Acidic side chains lay close beside exposed hydrophobic ones at this site on a YafQ family toxin from Weissella, part of a type II toxin-antitoxin system. A binder had to cover the target's M30, F53 and F71 while finding tolerable surroundings for the carboxylates of E27, E34, E51 and D73, with H55, H69 and H95 also nearby. All structures and outcomes here were computed, not measured, so each effect on binding is only a plausible prediction.

Target sequence: MYEIKFSKRFLKDIDNLQFDFNLSQQEIRMAKNEIFDAVDMLAENGTLPAEYFDHELKERPWVGFNEFHVFSDLLVVYFRIDAKQRIRMVRIRNHSNLRQGEE

Starting nanobody, numbered sequentially along its chain: EVQLVESGGGLVQPGGSLRLSCAASGYTFSSLIMGWYRQAPGKGREFVAAISITGYPAYADSVKGRFTISRDNSKNTVYLQMNSLRAEDTAVYYCAAWRTVSPANRYWGQGTQVTVSS

Backbone model:
Amino acid sequence: MYEIKFSKRFLKDIDNLQFDFNLSQQEIRMAKNEIFDAVDMLAENGTLPAEYFDHELKERPWVGFNEFHVFSDLLVVYFRIDAKQRIRMVRIRNHSNLRQGEE
Amino acid sequence: EVQLVESGGGLVQPGGSLRLSCAASGYTFSSLIMGWYRQAPGKGREFVAAISITGYPAYADSVKGRFTISRDNSKNTVYLQMNSLRAEDTAVYYCAAWRTVSPANRYWGQGTQVTVSS
């Protein structure tokens, strides 16, 4: 039972999947489905199945954030405030470079 | 079509070790997430370990600290090093591969039997 907030940057990353990650239209649909399926699981359970590789980030600028994997190369960054049962969806990036997911 | 072939299963005493291998073909291996599942008699198939395309591992709680997953992209192979084996580790172990987390989109091997018994 977590409240999910979507940052403006996250929503922009969603809109730019084709340009940021060179995905086909079919791949965009699959990626969006997996991202929002994962968001639904976070909302309901506060956790994800191990197959998502959800983990806490240890390097700047993301210290204290979590990321999980969807699709082979997409990483979804979120922040959790467990005391308030709130999760904020922050960014989508890939393994190549943090800057490829920035605007 | 991805094809997965497991090897390395067998009979081992409690406390022993085995190394499972899974050779993949039919797709670009470096773009596949690879994993291991197992199924004991009378139970459903359960997650054991997975490894991302960049080598980041995930484990079921029941195997953390005892099992290690690794991949060698030059050999299109994923490995599961199983140490400190227990009777409850007895199962058929299946290699799996996917690009999306959905179970409907996974490729499966035929399985290899691991038996832990004195």

In the starting model, the nanobody's I33, A50, S52, Y56 and A58 gathered around the target's F53. Its Y37, F47, W98 and R106 surrounded the target's E51, while CDR3 residues 99 to 101 reached the target's E27, E34, Y52, F71 and S72. Each step mutated the nanobody and was compared with the parent, the best design up to that point.

The first step, I53L + W98N, ranked far worse. In the parent, I53 of CDR2 had rested against the target's S72 and D73, and W98 of CDR3 against its E51. The variant could not be placed reliably on the target, so its contacts were unknown. Leucine shifted a branch point and asparagine replaced a broad ring with a small amide, but their effects could not be separated.

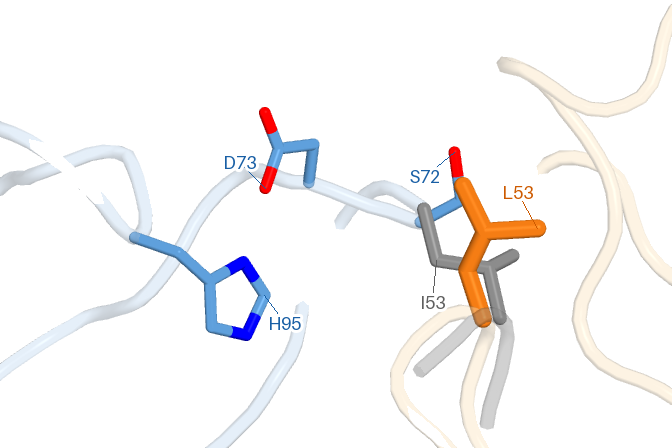
I53L near the target's S72, D73 and H95, with the old side chain in gray, the new one in orange and target residues in blue. These views use one predicted model apiece and draw its polar contacts as dashes; the text counts only contacts that most of the models share.

W98K alone also came out far behind in the prediction, again without a trustworthy binding mode. Lysine might have seemed a natural partner for the target's E51, but the binder's R106 already paired with that glutamate. The tryptophan probably supplied shape and a rigid surface that a flexible, charged chain could not replace.

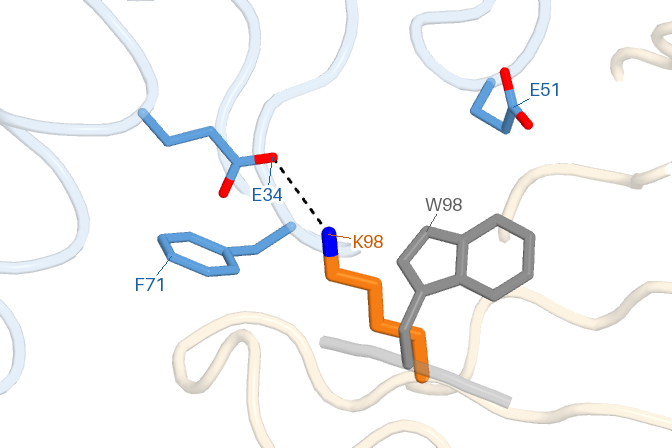
W98K with the target's E34, E51 and F71.

With T100L, the modelled interface improved. This CDR3 threonine had hydrogen-bonded to the target's E34 and leaned against its F71. Leucine gave up the hydrogen bond, stayed against both residues and reached the target's M30. The binder's V101 exchanged its backbone hydrogen bond to E34 for side-chain contact with the target's E34 and E51, and the binder's I53 now met the target's H95. Covering the methionine and phenylalanine was apparently worth more than the lost polar bonds, and T100L entered the parent.

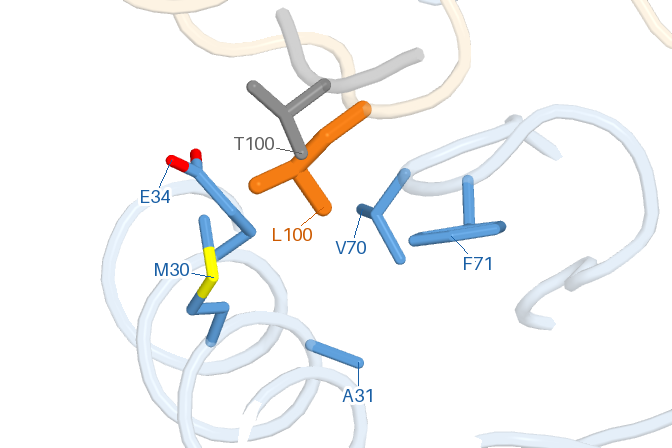
T100L among the target's M30, A31, E34, V70 and F71.

Y56L + R99M was predicted to bind far worse. The binder's Y56 in CDR2 had lain against the target's F53 and H55. Its R99 in CDR3 had formed a salt bridge with the target's E27, touched F71 and made a backbone-to-backbone hydrogen bond with S72. The model found no convincing placement for the variant, which lacked both an aromatic ring and a positive charge; either loss could have been responsible.

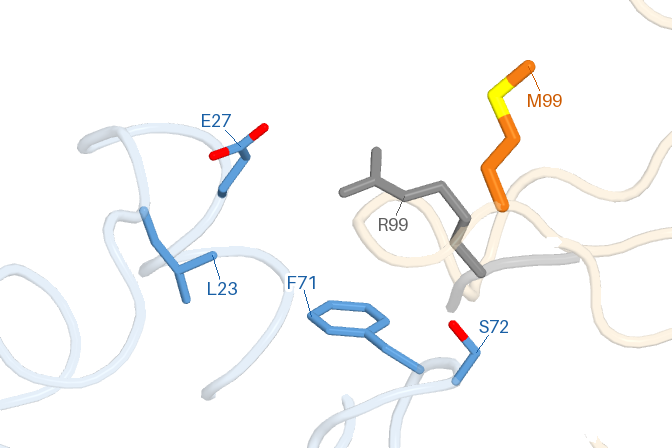
R99M beside the target's L23, E27, F71 and S72.

S31D, in CDR1, ranked far worse. The serine had hydrogen-bonded to the target's S72 through the backbone, which an aspartate could in principle also do, yet the variant's position on the target was left uncertain. The contacts did not explain the drop.

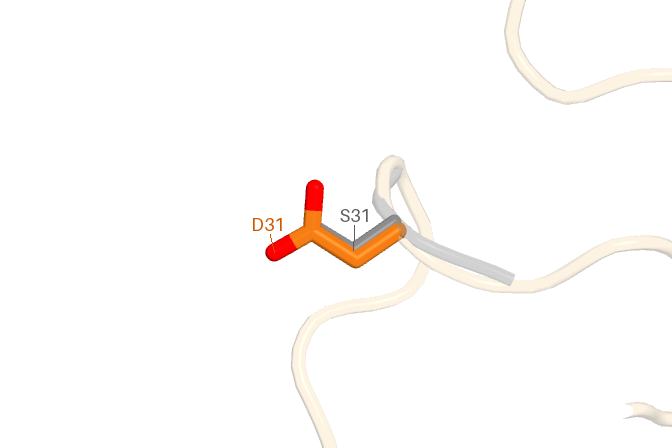
S31D with the variant laid onto the earlier design's pose, where no target residue was close enough to be drawn.

S52D came out ahead in the prediction. The CDR2 serine had touched only the target's F53; aspartate kept that contact and reached the target's H69, forming a hydrogen bond. A carboxylate is a good acceptor for a histidine NH, which plausibly explained why an acid suited this spot on an otherwise acidic surface. Although the binder's Y56 lost its contact with the target's F53, S52D was carried forward alongside T100L.

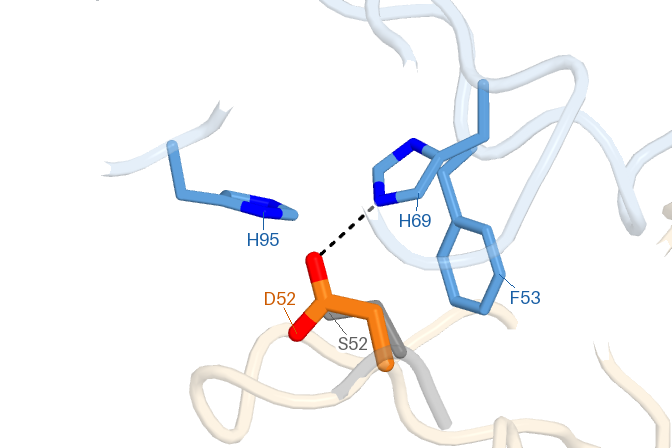
S52D with the target's F53, H69 and H95.

The modelled interface deteriorated with L100Y. Leucine had by now been nestled among the target's M30, E34, V70 and F71. Tyrosine retained M30 and F71 and gained a hydrogen bond to the target's E27, but lost E34 and V70. The long, flat ring seemed to fit less well than a compact aliphatic group, and the new bond did not compensate.

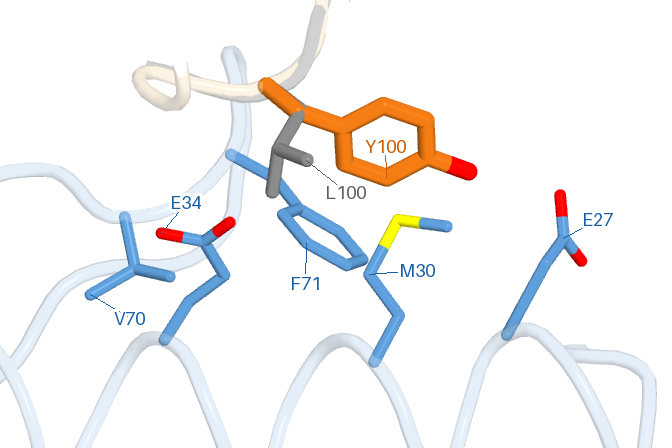
L100Y among the target's E27, M30, E34, V70 and F71.

Y56F left the ranking essentially unchanged. Phenylalanine kept the tyrosine's contact with the target's H55 and restored the one with its F53. The hydroxyl therefore looked dispensable, but the extra contact brought no clear gain, and the parent kept Y56.

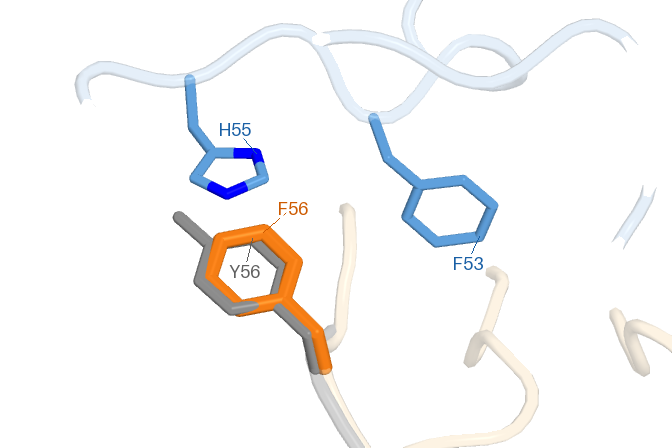
Y56F beside the target's F53 and H55.

R99Q + S102R was predicted to bind worse. Glutamine preserved the contact with the target's F71 and the backbone bond to its S72, but not the salt bridge to its E27. Further along CDR3, where serine had only grazed the target's E34, arginine lay against E34 and the target's Y52 without forming a salt bridge. The binder's R106 also lost its pairing with the target's E51. Moving the charge along the loop had thus cost ionic interactions, a likely reason for the decline, though neither mutation could be blamed alone.

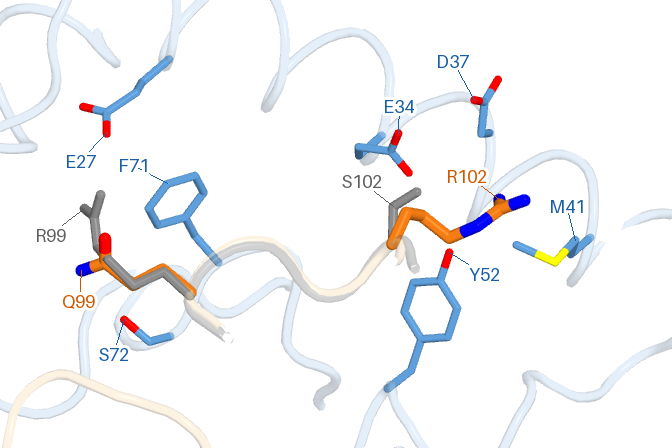
R99Q + S102R with the target's E27, E34, D37, M41, Y52, F71 and S72.

A50S + Y56W fell far behind in the prediction. These CDR2 positions had touched the target's F53 and H55, respectively, and the variant had no dependable docked structure. A hydroxyl beside the phenyl ring could have been unwelcome, or the indole too bulky; the pair did not distinguish these possibilities.

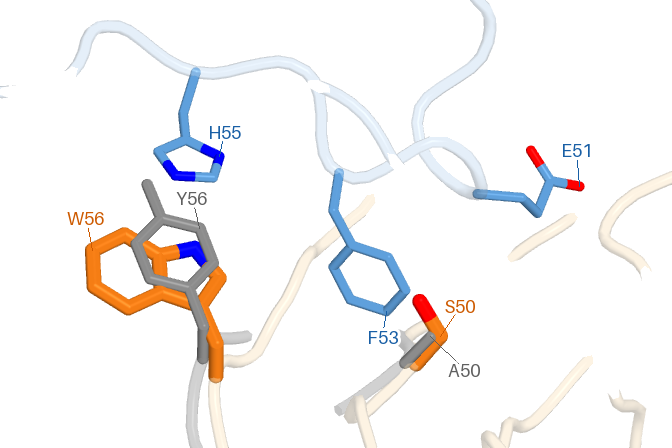
A50S + Y56W near the target's E51, F53 and H55.

R99K + S102G likewise ranked far worse, with no credible placement. Lysine retained the charge that had paired with the target's E27, but lacked arginine's reach and flat guanidinium group. Glycine removed a side chain that had hardly met the target's E34 and may have loosened CDR3. Keeping a positive charge at 99 was not enough in this combination.

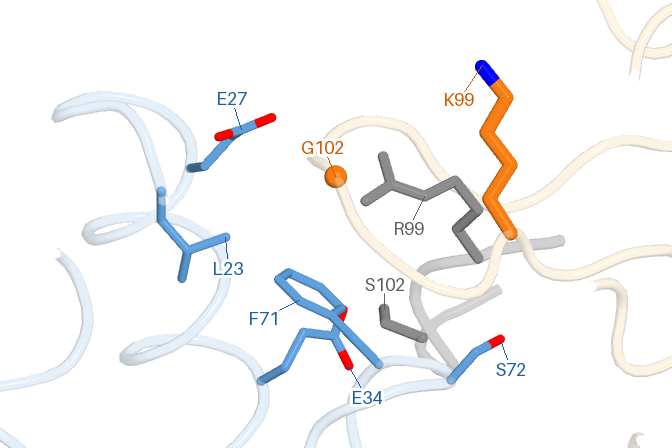
R99K + S102G with the target's L23, E27, E34, F71 and S72.

A58E was predicted to bind far worse. Both the CDR2 alanine and its replacement contacted the target's A50 and F53, so the partners did not change. The likely cost was chemical: a carboxylate had been set against nonpolar side chains with nothing to balance its charge.

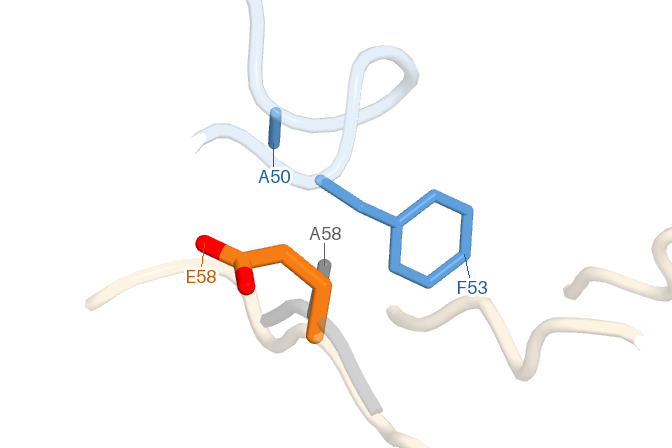
A58E against the target's A50 and F53.

With R106Y, the design ranked worse. The CDR3 arginine had formed a salt bridge with the target's E51, whereas tyrosine only brushed that residue. This single mutation suggested that the charge pair made a real contribution to the modelled interface.

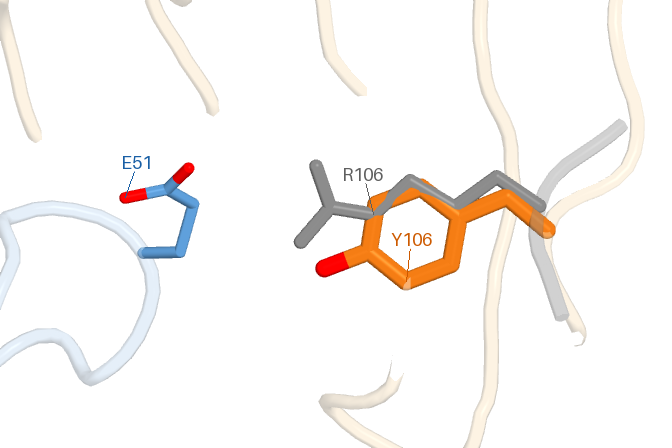
R106Y beside the target's E51.

S102N came out behind in the prediction. Where serine had made only marginal contact with the target's E34, asparagine pressed against it and formed a hydrogen bond. These added contacts did not account for the result, and the parent kept S102.

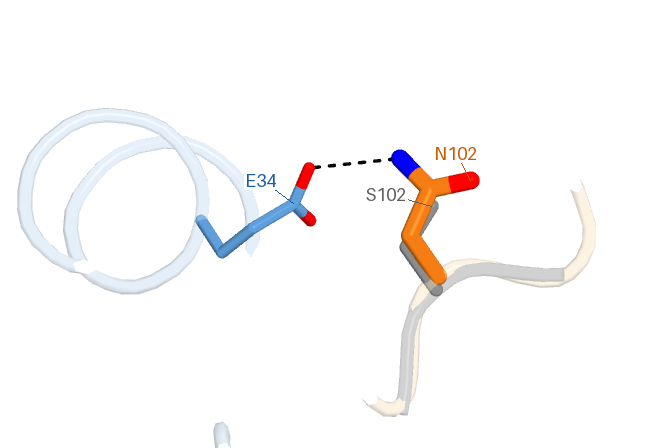
S102N beside the target's E34.

S31D + L100I was predicted to bind better. Aspartate preserved the backbone hydrogen bond to the target's S72, while isoleucine kept the target's M30, E34 and F71 but let go of V70. Its branching close to the backbone may have steadied CDR3, although the contacts showed no obvious gain. S31D alone had ranked far worse on an earlier parent that lacked D52, so its effect seemed to depend on context. L100I was never tested alone, and the credit belonged to the pair, both of which joined the parent.

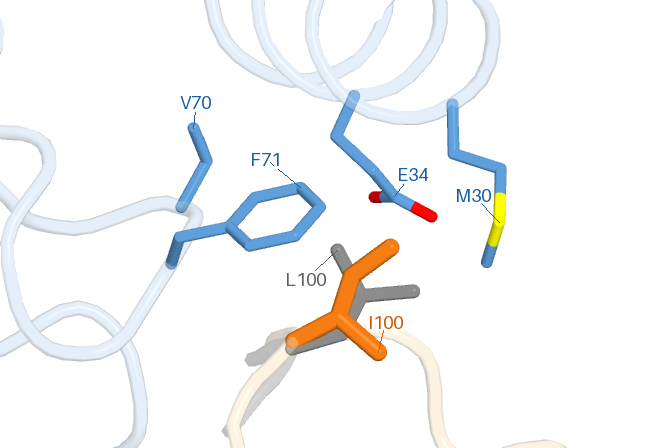
L100I among the target's M30, E34, V70 and F71.

I51E + P57F made the modelled interface deteriorate sharply. Both CDR2 positions stayed at the fringe of the target's F53, before and after mutation. Elsewhere, the binder's I33 gained contact with the target's H69, while the binder's D52 lost its hydrogen bond to that histidine. Charging a normally inward-facing position or removing the proline's constraint may have distorted the loop, making the damage indirect.

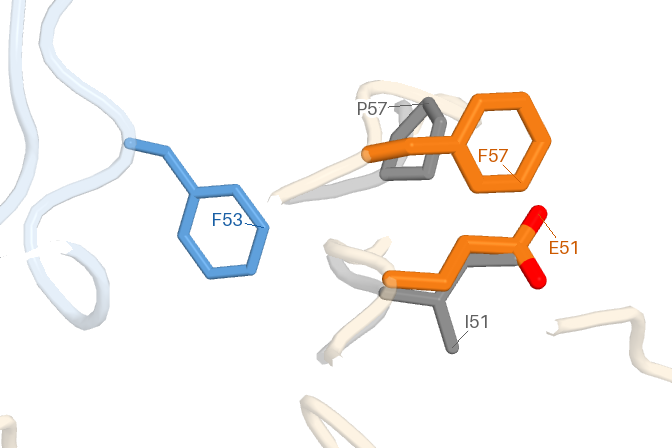
I51E + P57F near the target's F53.

V101L ranked far worse. This CDR3 valine had fitted against the target's E51, Y52 and V70, with a backbone-to-backbone hydrogen bond to V70. Leucine kept that bond and the E51 and Y52 contacts, but its side chain lost V70, and the neighboring I100 lost the target's E34. One extra carbon and a shifted branch seemed enough to unsettle a close fit.

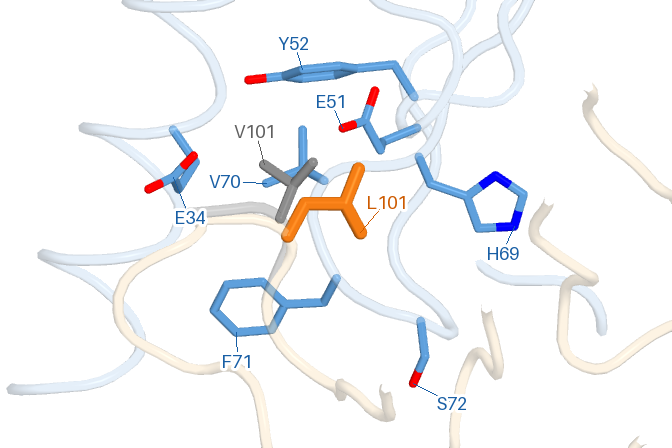
V101L with the target's E34, E51, Y52, H69, V70, F71 and S72.

The best design overall came from the S31D + L100I step and differed from the start by S31D + S52D + T100I. It ranked far better than the starting nanobody, and its interface was predicted with confidence.

Final sequence: EVQLVESGGGLVQPGGSLRLSCAASGYTFSDLIMGWYRQAPGKGREFVAAIDITGYPAYADSVKGRFTISRDNSKNTVYLQMNSLRAEDTAVYYCAAWRIVSPANRYWGQGTQVTVSS

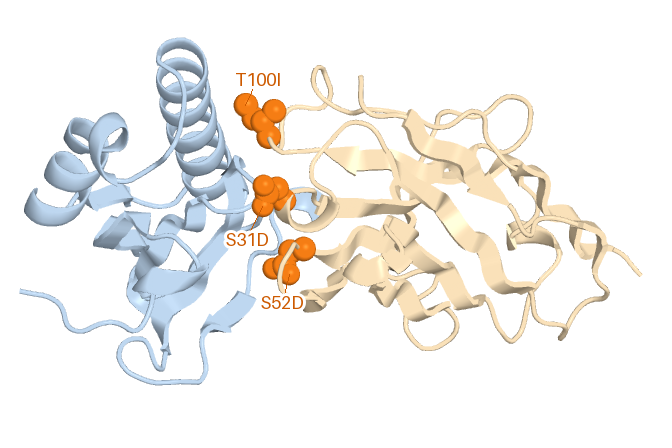
The final complex, with the target in pale blue, the binder in pale orange and side chains that differ from the start as orange spheres.

For this target, the predictions favored a closely fitted CDR3: a branched aliphatic side chain at 100 over the target's M30 and F71, valine at 101 against its Y52 and V70, and tryptophan at 98 with arginine at 106 beside its E51. The framework's Y37 and F47 also met E51 but were never varied. R99 facing the target's E27 looked worth keeping, although it was only ever replaced alongside another mutation. In CDR2, the predictions favored aspartate at 52 for the target's H69 and alanine at 58 against its F53, and accepted either tyrosine or phenylalanine at 56 by its H55. D31 was supported only in company with D52 and I100.

The predictions argued against lysine at 98, tyrosine at 100 or 106, leucine at 101, asparagine at 102 and glutamate at 58, and against altering the binder's I51 and P57 together. An added hydrogen bond to one of the target's glutamates was no guarantee of progress. The preferred designs covered the hydrophobic patches snugly and kept their salt bridges to the target's E27 and E51.